Researcher: The target is a DUF3850 domain-containing protein.

Target sequence: MKTPTVHELKITPFYFELQLSGMKRFEMRCNDRNYQVGDILNLNEWDGENYTGRSMTVEVTCMLTPKEFDAIVEPFVLLGTSEELEAVL

Starting nanobody, numbered sequentially rather than by an antibody scheme: QVQLVESGGGLVQPGGSLRLSCAASGFTVSDYFMIWVRQAPGKGPEWIAYINEDGNIYRDDSTKGRFTISRDNAKNTLYLQMTSLKPEDTALYYCARIDDDFLPFAYRGPGTQVTVSS

This is the structural model for those sequences.
Amino acid sequence: MKTPTVHELKITPFYFELQLSGMKRFEMRCNDRNYQVGDILNLNEWDGENYTGRSMTVEVTCMLTPKEFDAIVEPFVLLGTSEELEAVL
Amino acid sequence: QVQLVESGGGLVQPGGSLRLSCAASGFTVSDYFMIWVRQAPGKGPEWIAYINEDGNIYRDDSTKGRFTISRDNAKNTLYLQMTSLKPEDTALYYCARIDDDFLPFAYRGPGTQVTVSS
Repeated sequence: MKTPTVHELKITPFYFELQLSGMKRFEMRCNDRNYQVGDILNLNEWDGENYTGRSMTVEVTCMLTPKEFDAIVEPFVLLGTSEELEAVL
Repeated sequence: QVQLVESGGGLVQPGGSLRLSCAASGFTVSDYFMIWVRQAPGKGPEWIAYINEDGNIYRDDSTKGRFTISRDNAKNTLYLQMTSLKPEDTALYYCARIDDDFLPFAYRGPGTQVTVSS
């Protein structure tokens, strides 16, 4: 079993709040990182000029690609995301 | 205000080369994924290449390595170097900034026409 990869991603404050509240459980991203189910996304809130200092982690729970669905336009993939993962002490 | 303006298109013979430019204002190109897309008449948009924040480039296999994206951070400008041009490459070429989610081409330029014809 592969060790999951942690991906550092920017996210706008609006979508950060949606992920944090649980209203959004997906990310549409270019697949420059070769995402895999089970990988961890560290979503770092970015206001357009600076990181705000907030971040959250979620797991990639499923993945839809253009190969499987024509409605997903290259070069994007749709990543299903878990609710926020608990911080590790 | 975010603005993207492409230039460098034109009429070229098969086998020729062109370099397209995309001048950006209102944001820093190295803070975002930036992408080149083309659209031929009667066809849907087709991505060509993108560059991520770290400067890594990704190209669609359909151009078989003939097109190369680059950026000049000092000039805040994105480039597309095109070589070995074919009539099939005739299209409107535009650059876009990729935001984090729902609107993958939220900010795009008006495009520059490339016509490959003998």

Modeller: All structures and binding outcomes here are computed predictions, not measurements.

Researcher: What does the binder swap F102L do in CDR3?

Modeller: The mutant is predicted to bind more weakly than the start, which remains the running best. F102 rests against target Y15, K24 and F26. Branched leucine may fit less well, but the mutant has no reliable pose to show this.

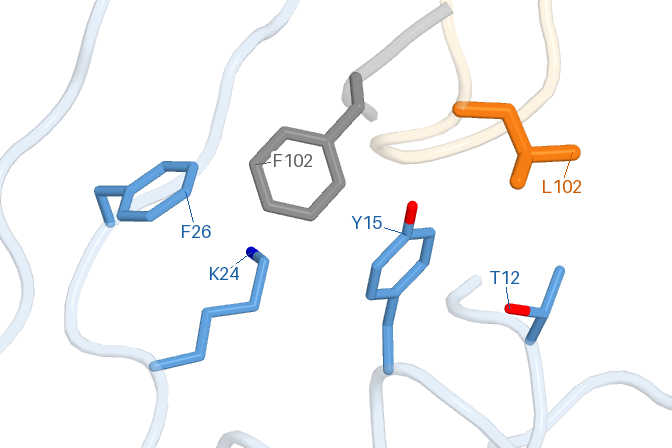
F102L near target Y15, K24 and F26, with the old side chain gray, the new one orange and target residues blue. Dashes in these pictures mark polar contacts in a single prediction; some don't hold up in repeat predictions, and the text doesn't count them.

Researcher: And D100R, in the same loop?

Modeller: Predicted binding is far weaker. D100 lies against target I11, T12 and Y15, hydrogen-bonding to T12's side chain and backbone. The mutant cannot be placed confidently; long, positive arginine probably cannot reproduce that arrangement.

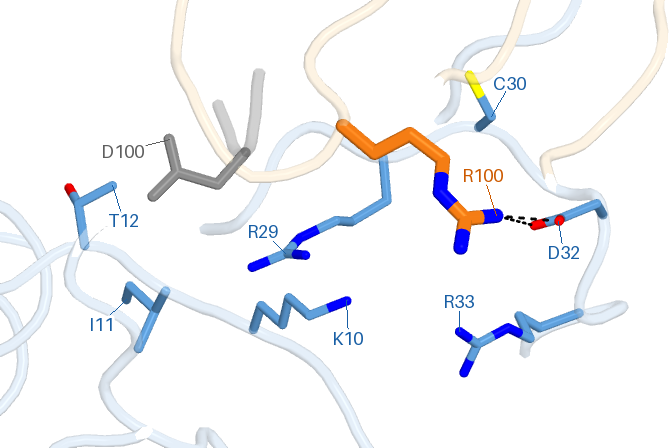
D100R beside target I11, T12 and R29.

Researcher: What about F105Y, further along CDR3?

Modeller: It is predicted to bind more tightly and becomes the running best. Either ring sits against target F76, so the contacts don't explain why the added hydroxyl helps.

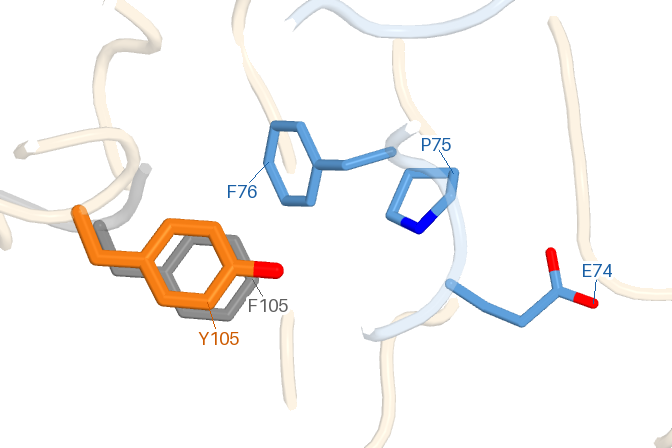
F105Y with target E74, P75 and F76.

Researcher: Keeping Y105, how does D100H+D101Y fare?

Modeller: Predicted binding is about the same, and neither swap is kept. Binder position 100 gives up its hydrogen bonds to target T12, and 101 its salt bridge to target K24. Instead, H100 meets target R29 and C30 while Y101 covers T12 and Y15. The new packing may offset the lost polar contacts.

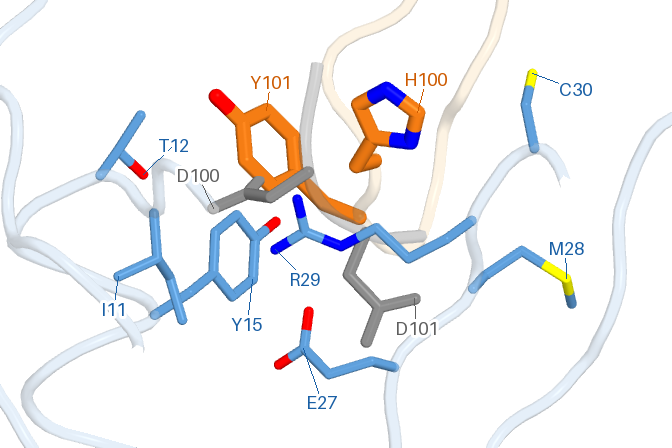
D100H+D101Y among target T12, Y15, R29 and C30.

Researcher: What happens with Y50E in CDR2?

Modeller: This mutant is predicted to bind far more weakly, with no dependable pose. Y50 spans target C30, D32 and P75 and hydrogen-bonds to D32's backbone. Glutamate removes the ring and plausibly brings a repelling charge near that aspartate.

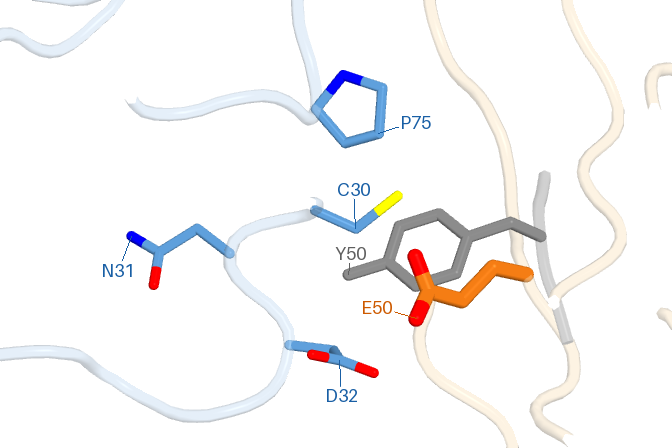
Y50E beside target C30, D32 and P75.

Researcher: And Y58R+I98K, across CDR2 and CDR3?

Modeller: Modelled binding is much weaker, and the geometry is uncertain. Binder Y58 touches target D32 and hydrogen-bonds to its backbone, while binder I98 nestles against C30 and F76. Burying lysine in that nonpolar patch could be costly, but either swap may be responsible.

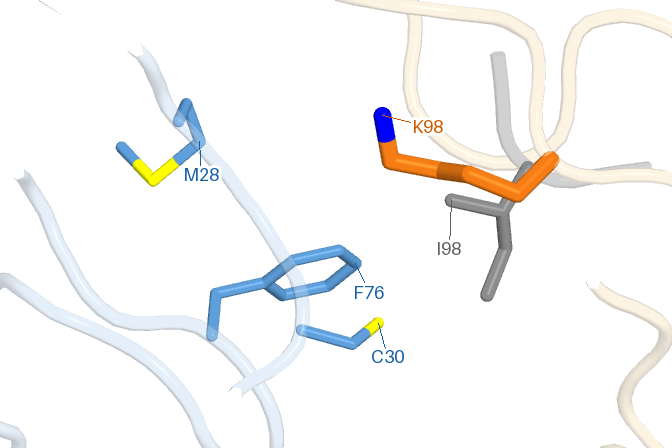
I98K near target M28, C30 and F76.

Researcher: How about D100G+P104V in CDR3?

Modeller: The pair is predicted to bind more weakly. G100 only grazes target M28 and R29, losing aspartate's hydrogen bonds to T12. Neither proline nor valine at 104 holds a steady contact here. The lost bonds may matter, though both swaps could also loosen the loop.

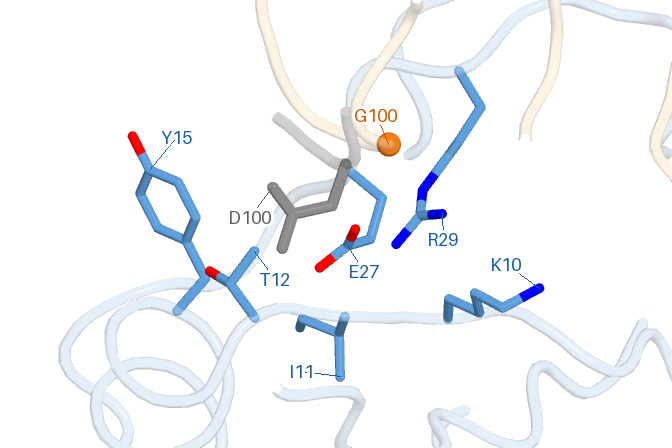
D100G with target I11, T12 and R29.

Researcher: What does Y50G give?

Modeller: Far weaker predicted binding, with no trustworthy placement. Glycine adds no charge, which suggests that simply removing tyrosine's side chain from target C30, D32 and P75 is costly.

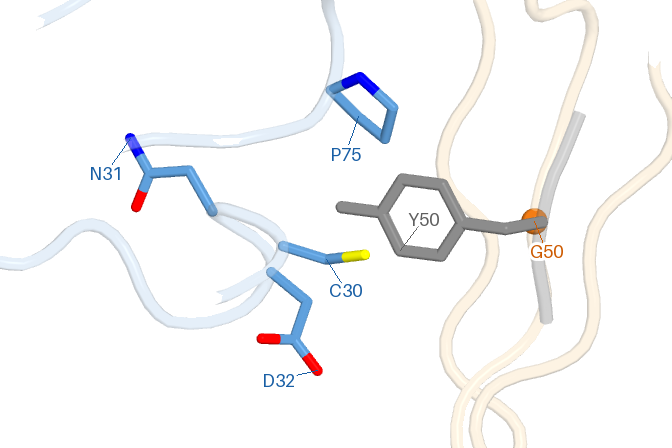
Y50G near target C30, D32 and P75.

Researcher: And F33N in CDR1?

Modeller: It is predicted to bind more weakly. F33 lays its ring against target C30 and D32, whereas N33 hydrogen-bonds to D32. That bond apparently cannot replace the ring's broad surface, even with binder E53 gaining packing against target K10.

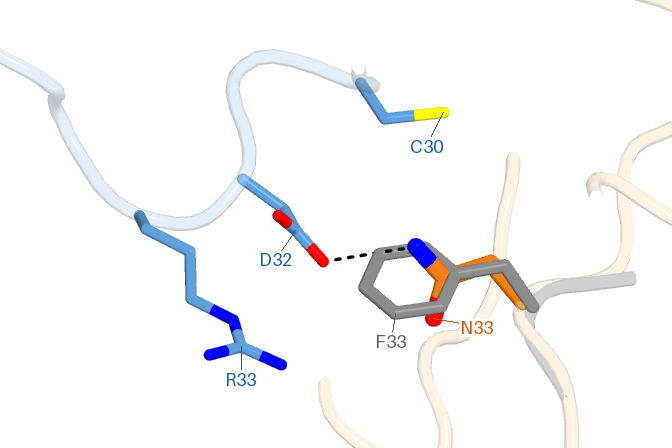
F33N beside target C30, D32 and R33.

Researcher: What about reversing a CDR3 charge with D101K?

Modeller: The mutant is predicted to bind far more weakly. D101 forms a salt bridge with target K24, although it also lies near acidic E27. Lysine may be repelled by K24, but its position is unresolved.

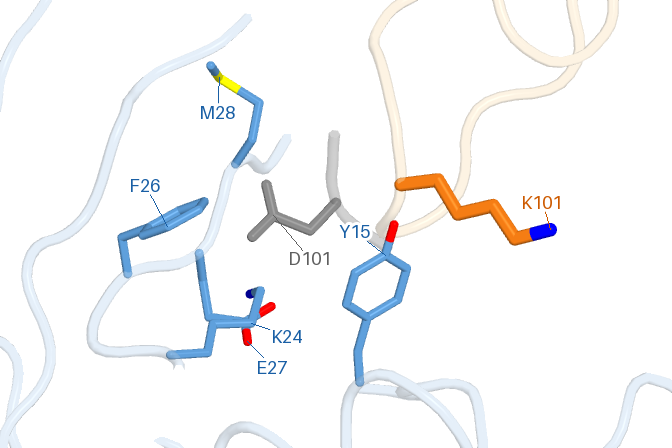
D101K with target Y15, K24 and E27.

Researcher: How does Y58F do in CDR2?

Modeller: It is predicted to bind more tightly, joining Y105 in the running best. F58 still leans on target D32 but loses the hydrogen bond to its backbone. The ring seems to be the useful part; the hydroxyl's bond may not repay the cost of shedding water.

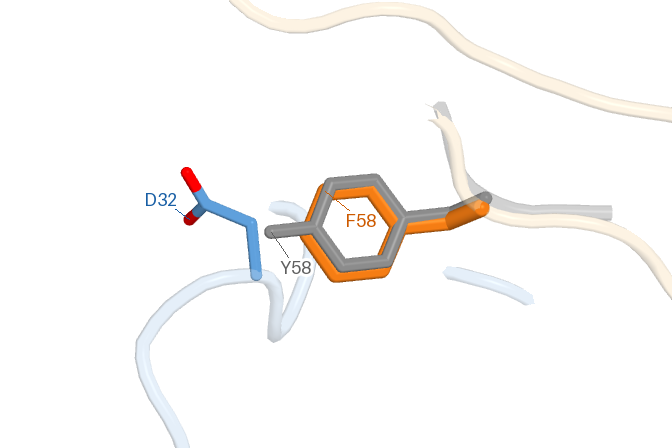
Y58F beside target D32.

Researcher: With F58 in place, what about Y50L?

Modeller: Predicted binding is far weaker. Leucine still reaches target C30 and P75 but loses both the packing and the backbone hydrogen bond at D32. Nonpolar bulk alone appears insufficient here without tyrosine's reach and hydroxyl.

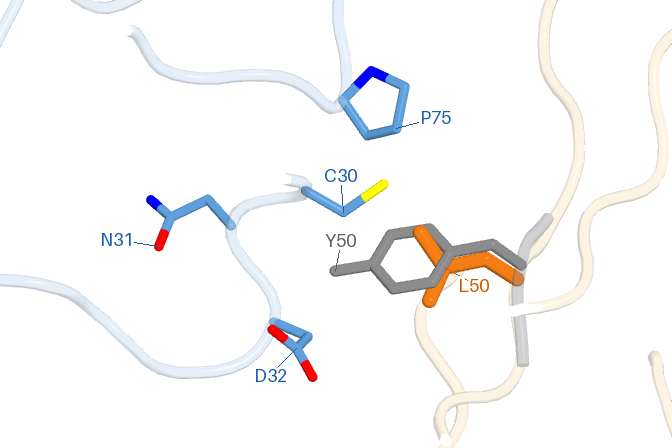
Y50L with target C30, D32 and P75.

Researcher: And D100E+Y105F?

Modeller: Together they are predicted to bind more weakly. E100 preserves the hydrogen bonds to target T12 and adds contact with R29, while binder F105 no longer stays against target F76. Undoing F105Y plausibly contributes, though the longer acid's effect isn't isolated.

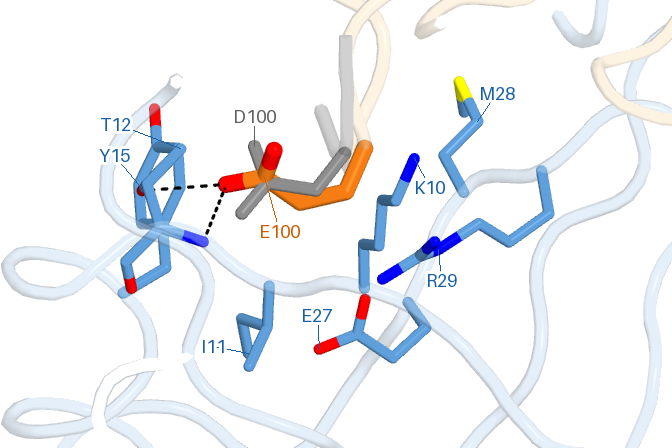
D100E among target I11, T12, Y15 and R29.

Researcher: What does E53W do in CDR2?

Modeller: It is predicted to bind much more weakly, and no convincing pose emerges. E53 lies along target K10 and forms a salt bridge with it. Tryptophan removes that charge pairing and may be too bulky for the space.

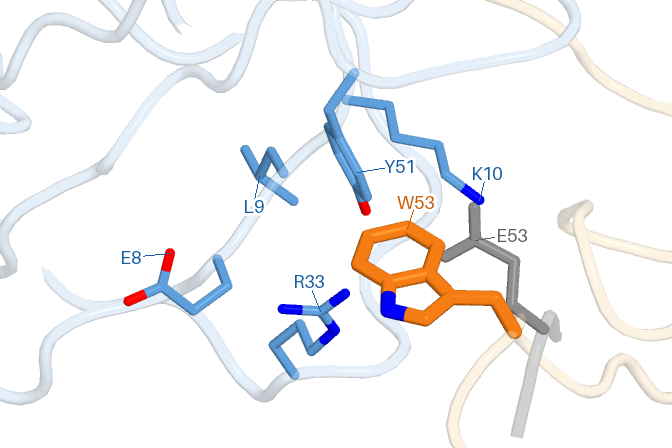
E53W near target E8, K10 and R33.

Researcher: How about F102Y+Y105I in CDR3?

Modeller: Modelled binding is weaker. F102 has no persistent contact in the running best, and Y102 gains one with target Y15. However, I105 loses tyrosine's contact with target F76. Losing that aromatic pairing may outweigh the gain, though the swaps can't be separated.

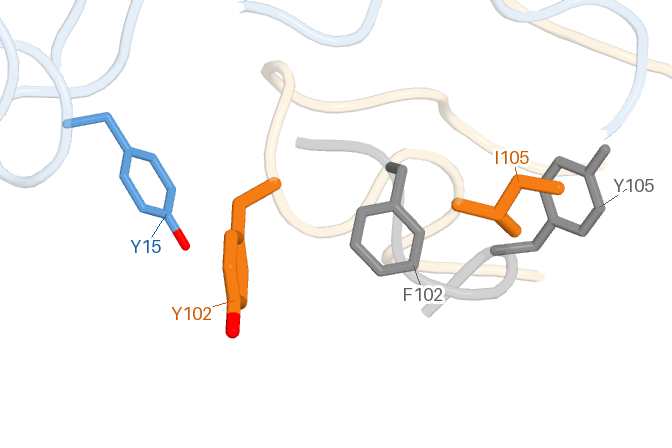
F102Y+Y105I near target Y15, with the old binder overlaid on the new pose.

Researcher: And F102M alone?

Modeller: Predicted binding is essentially unchanged, so F102 stays. Flexible methionine just brushes target F76, replacing a ring with no steady partner. In this background, position 102 apparently need not be aromatic.

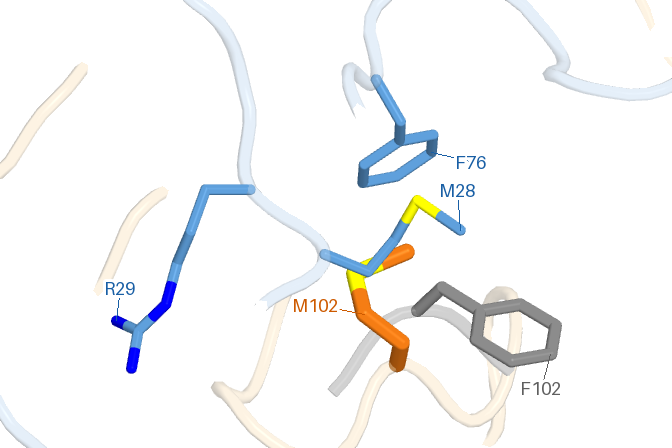
F102M with target M28, R29 and F76.

Researcher: What happens with E53Q+D100Q?

Modeller: This mutant is predicted to bind far more weakly and cannot be positioned reliably. Neutral Q53 cannot form the salt bridge to target K10, and the longer Q100 may disturb the hydrogen bonds to target T12. Either or both could explain the drop.

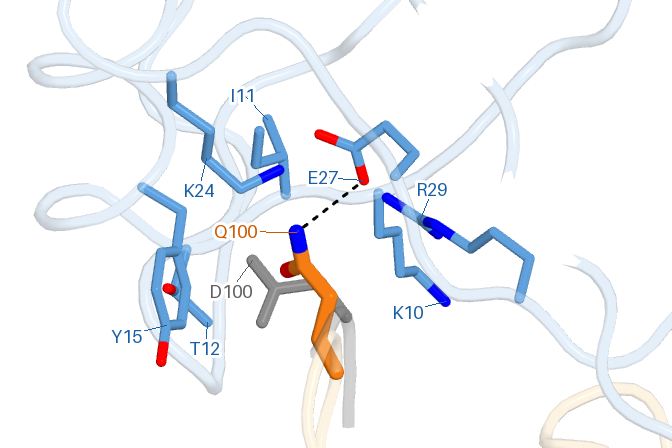
D100Q beside target I11, T12 and Y15.

Researcher: And Y32N+I35E in CDR1?

Modeller: Binding is predicted to be far weaker, with the pose left unclear. Binder Y32 hydrogen-bonds to target W46, and binder I35 sits against target P75. Asparagine may be too short, and glutamate poorly suited to proline's nonpolar ring, but their effects aren't separable.

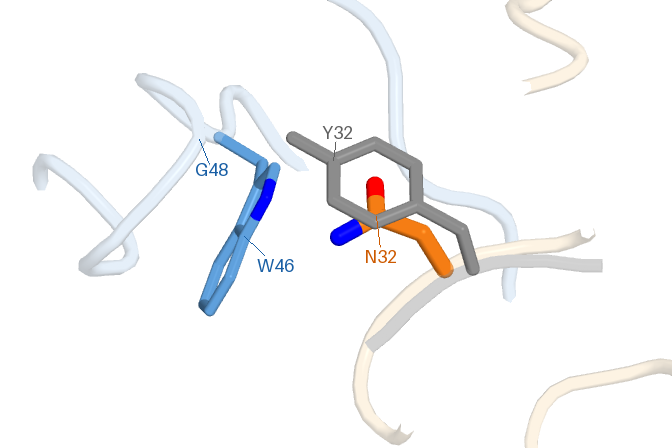
Y32N near target W46 and G48.

Researcher: What about E53D+D101N?

Modeller: The pair is predicted to bind more tightly, and both swaps are kept. The shorter D53 retains the salt bridge to target K10 without the packing. N101 stays against target Y15 but gives up the salt bridge to K24, while binder Y32 shifts from hydrogen-bonding to packing with target W46. A neutral residue at 101 may sit more comfortably near target E27, but neither swap can be credited alone.

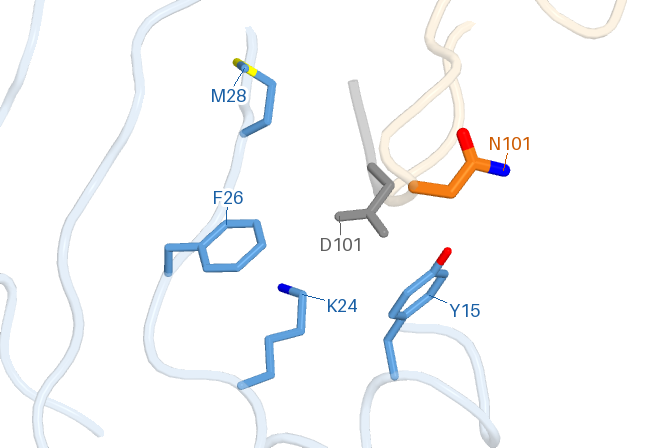
D101N with target Y15, K24 and F26.

Researcher: Which design is best overall?

Modeller: The one carrying E53D+Y58F+D101N+F105Y. It is predicted to bind far more tightly than the start, with moderate confidence in its modelled interface.

Its sequence: QVQLVESGGGLVQPGGSLRLSCAASGFTVSDYFMIWVRQAPGKGPEWIAYINDDGNIFRDDSTKGRFTISRDNAKNTLYLQMTSLKPEDTALYYCARIDDNFLPYAYRGPGTQVTVSS

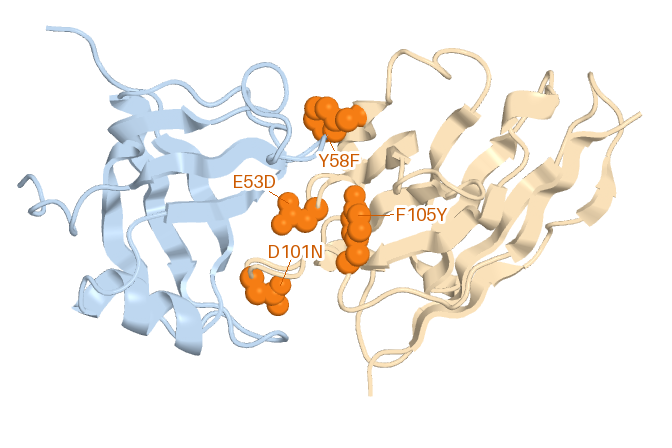
The final complex, with the target pale blue, the binder pale orange and side chains that differ from the start as orange spheres.

Researcher: What does this target want from a binder?

Modeller: The predictions favor aromatic rings around target C30, D32 and P75: phenylalanine at binder positions 33 and 58, and especially tyrosine at 50. Target F76 is met by binder I98, P104 and Y105, with tyrosine preferred over phenylalanine at 105. Binder I35 and framework W47 cover target P75, though W47 is never varied, and I35, I98 and P104 change only in pairs.

Among polar contacts, they favor an acid at binder 53 facing target K10, and aspartate at 100 hydrogen-bonding to target T12, although H100 is tolerated alongside Y101. Position 101 can be neutral, with asparagine favored in combination with D53, and 102 accepts methionine.

They argue against positive charge at binder 100 or 101, tryptophan at 53, leucine at 102 and removing the rings at 33 or 50. Less certainly, they also disfavor charged replacements for the isoleucines at 35 and 98.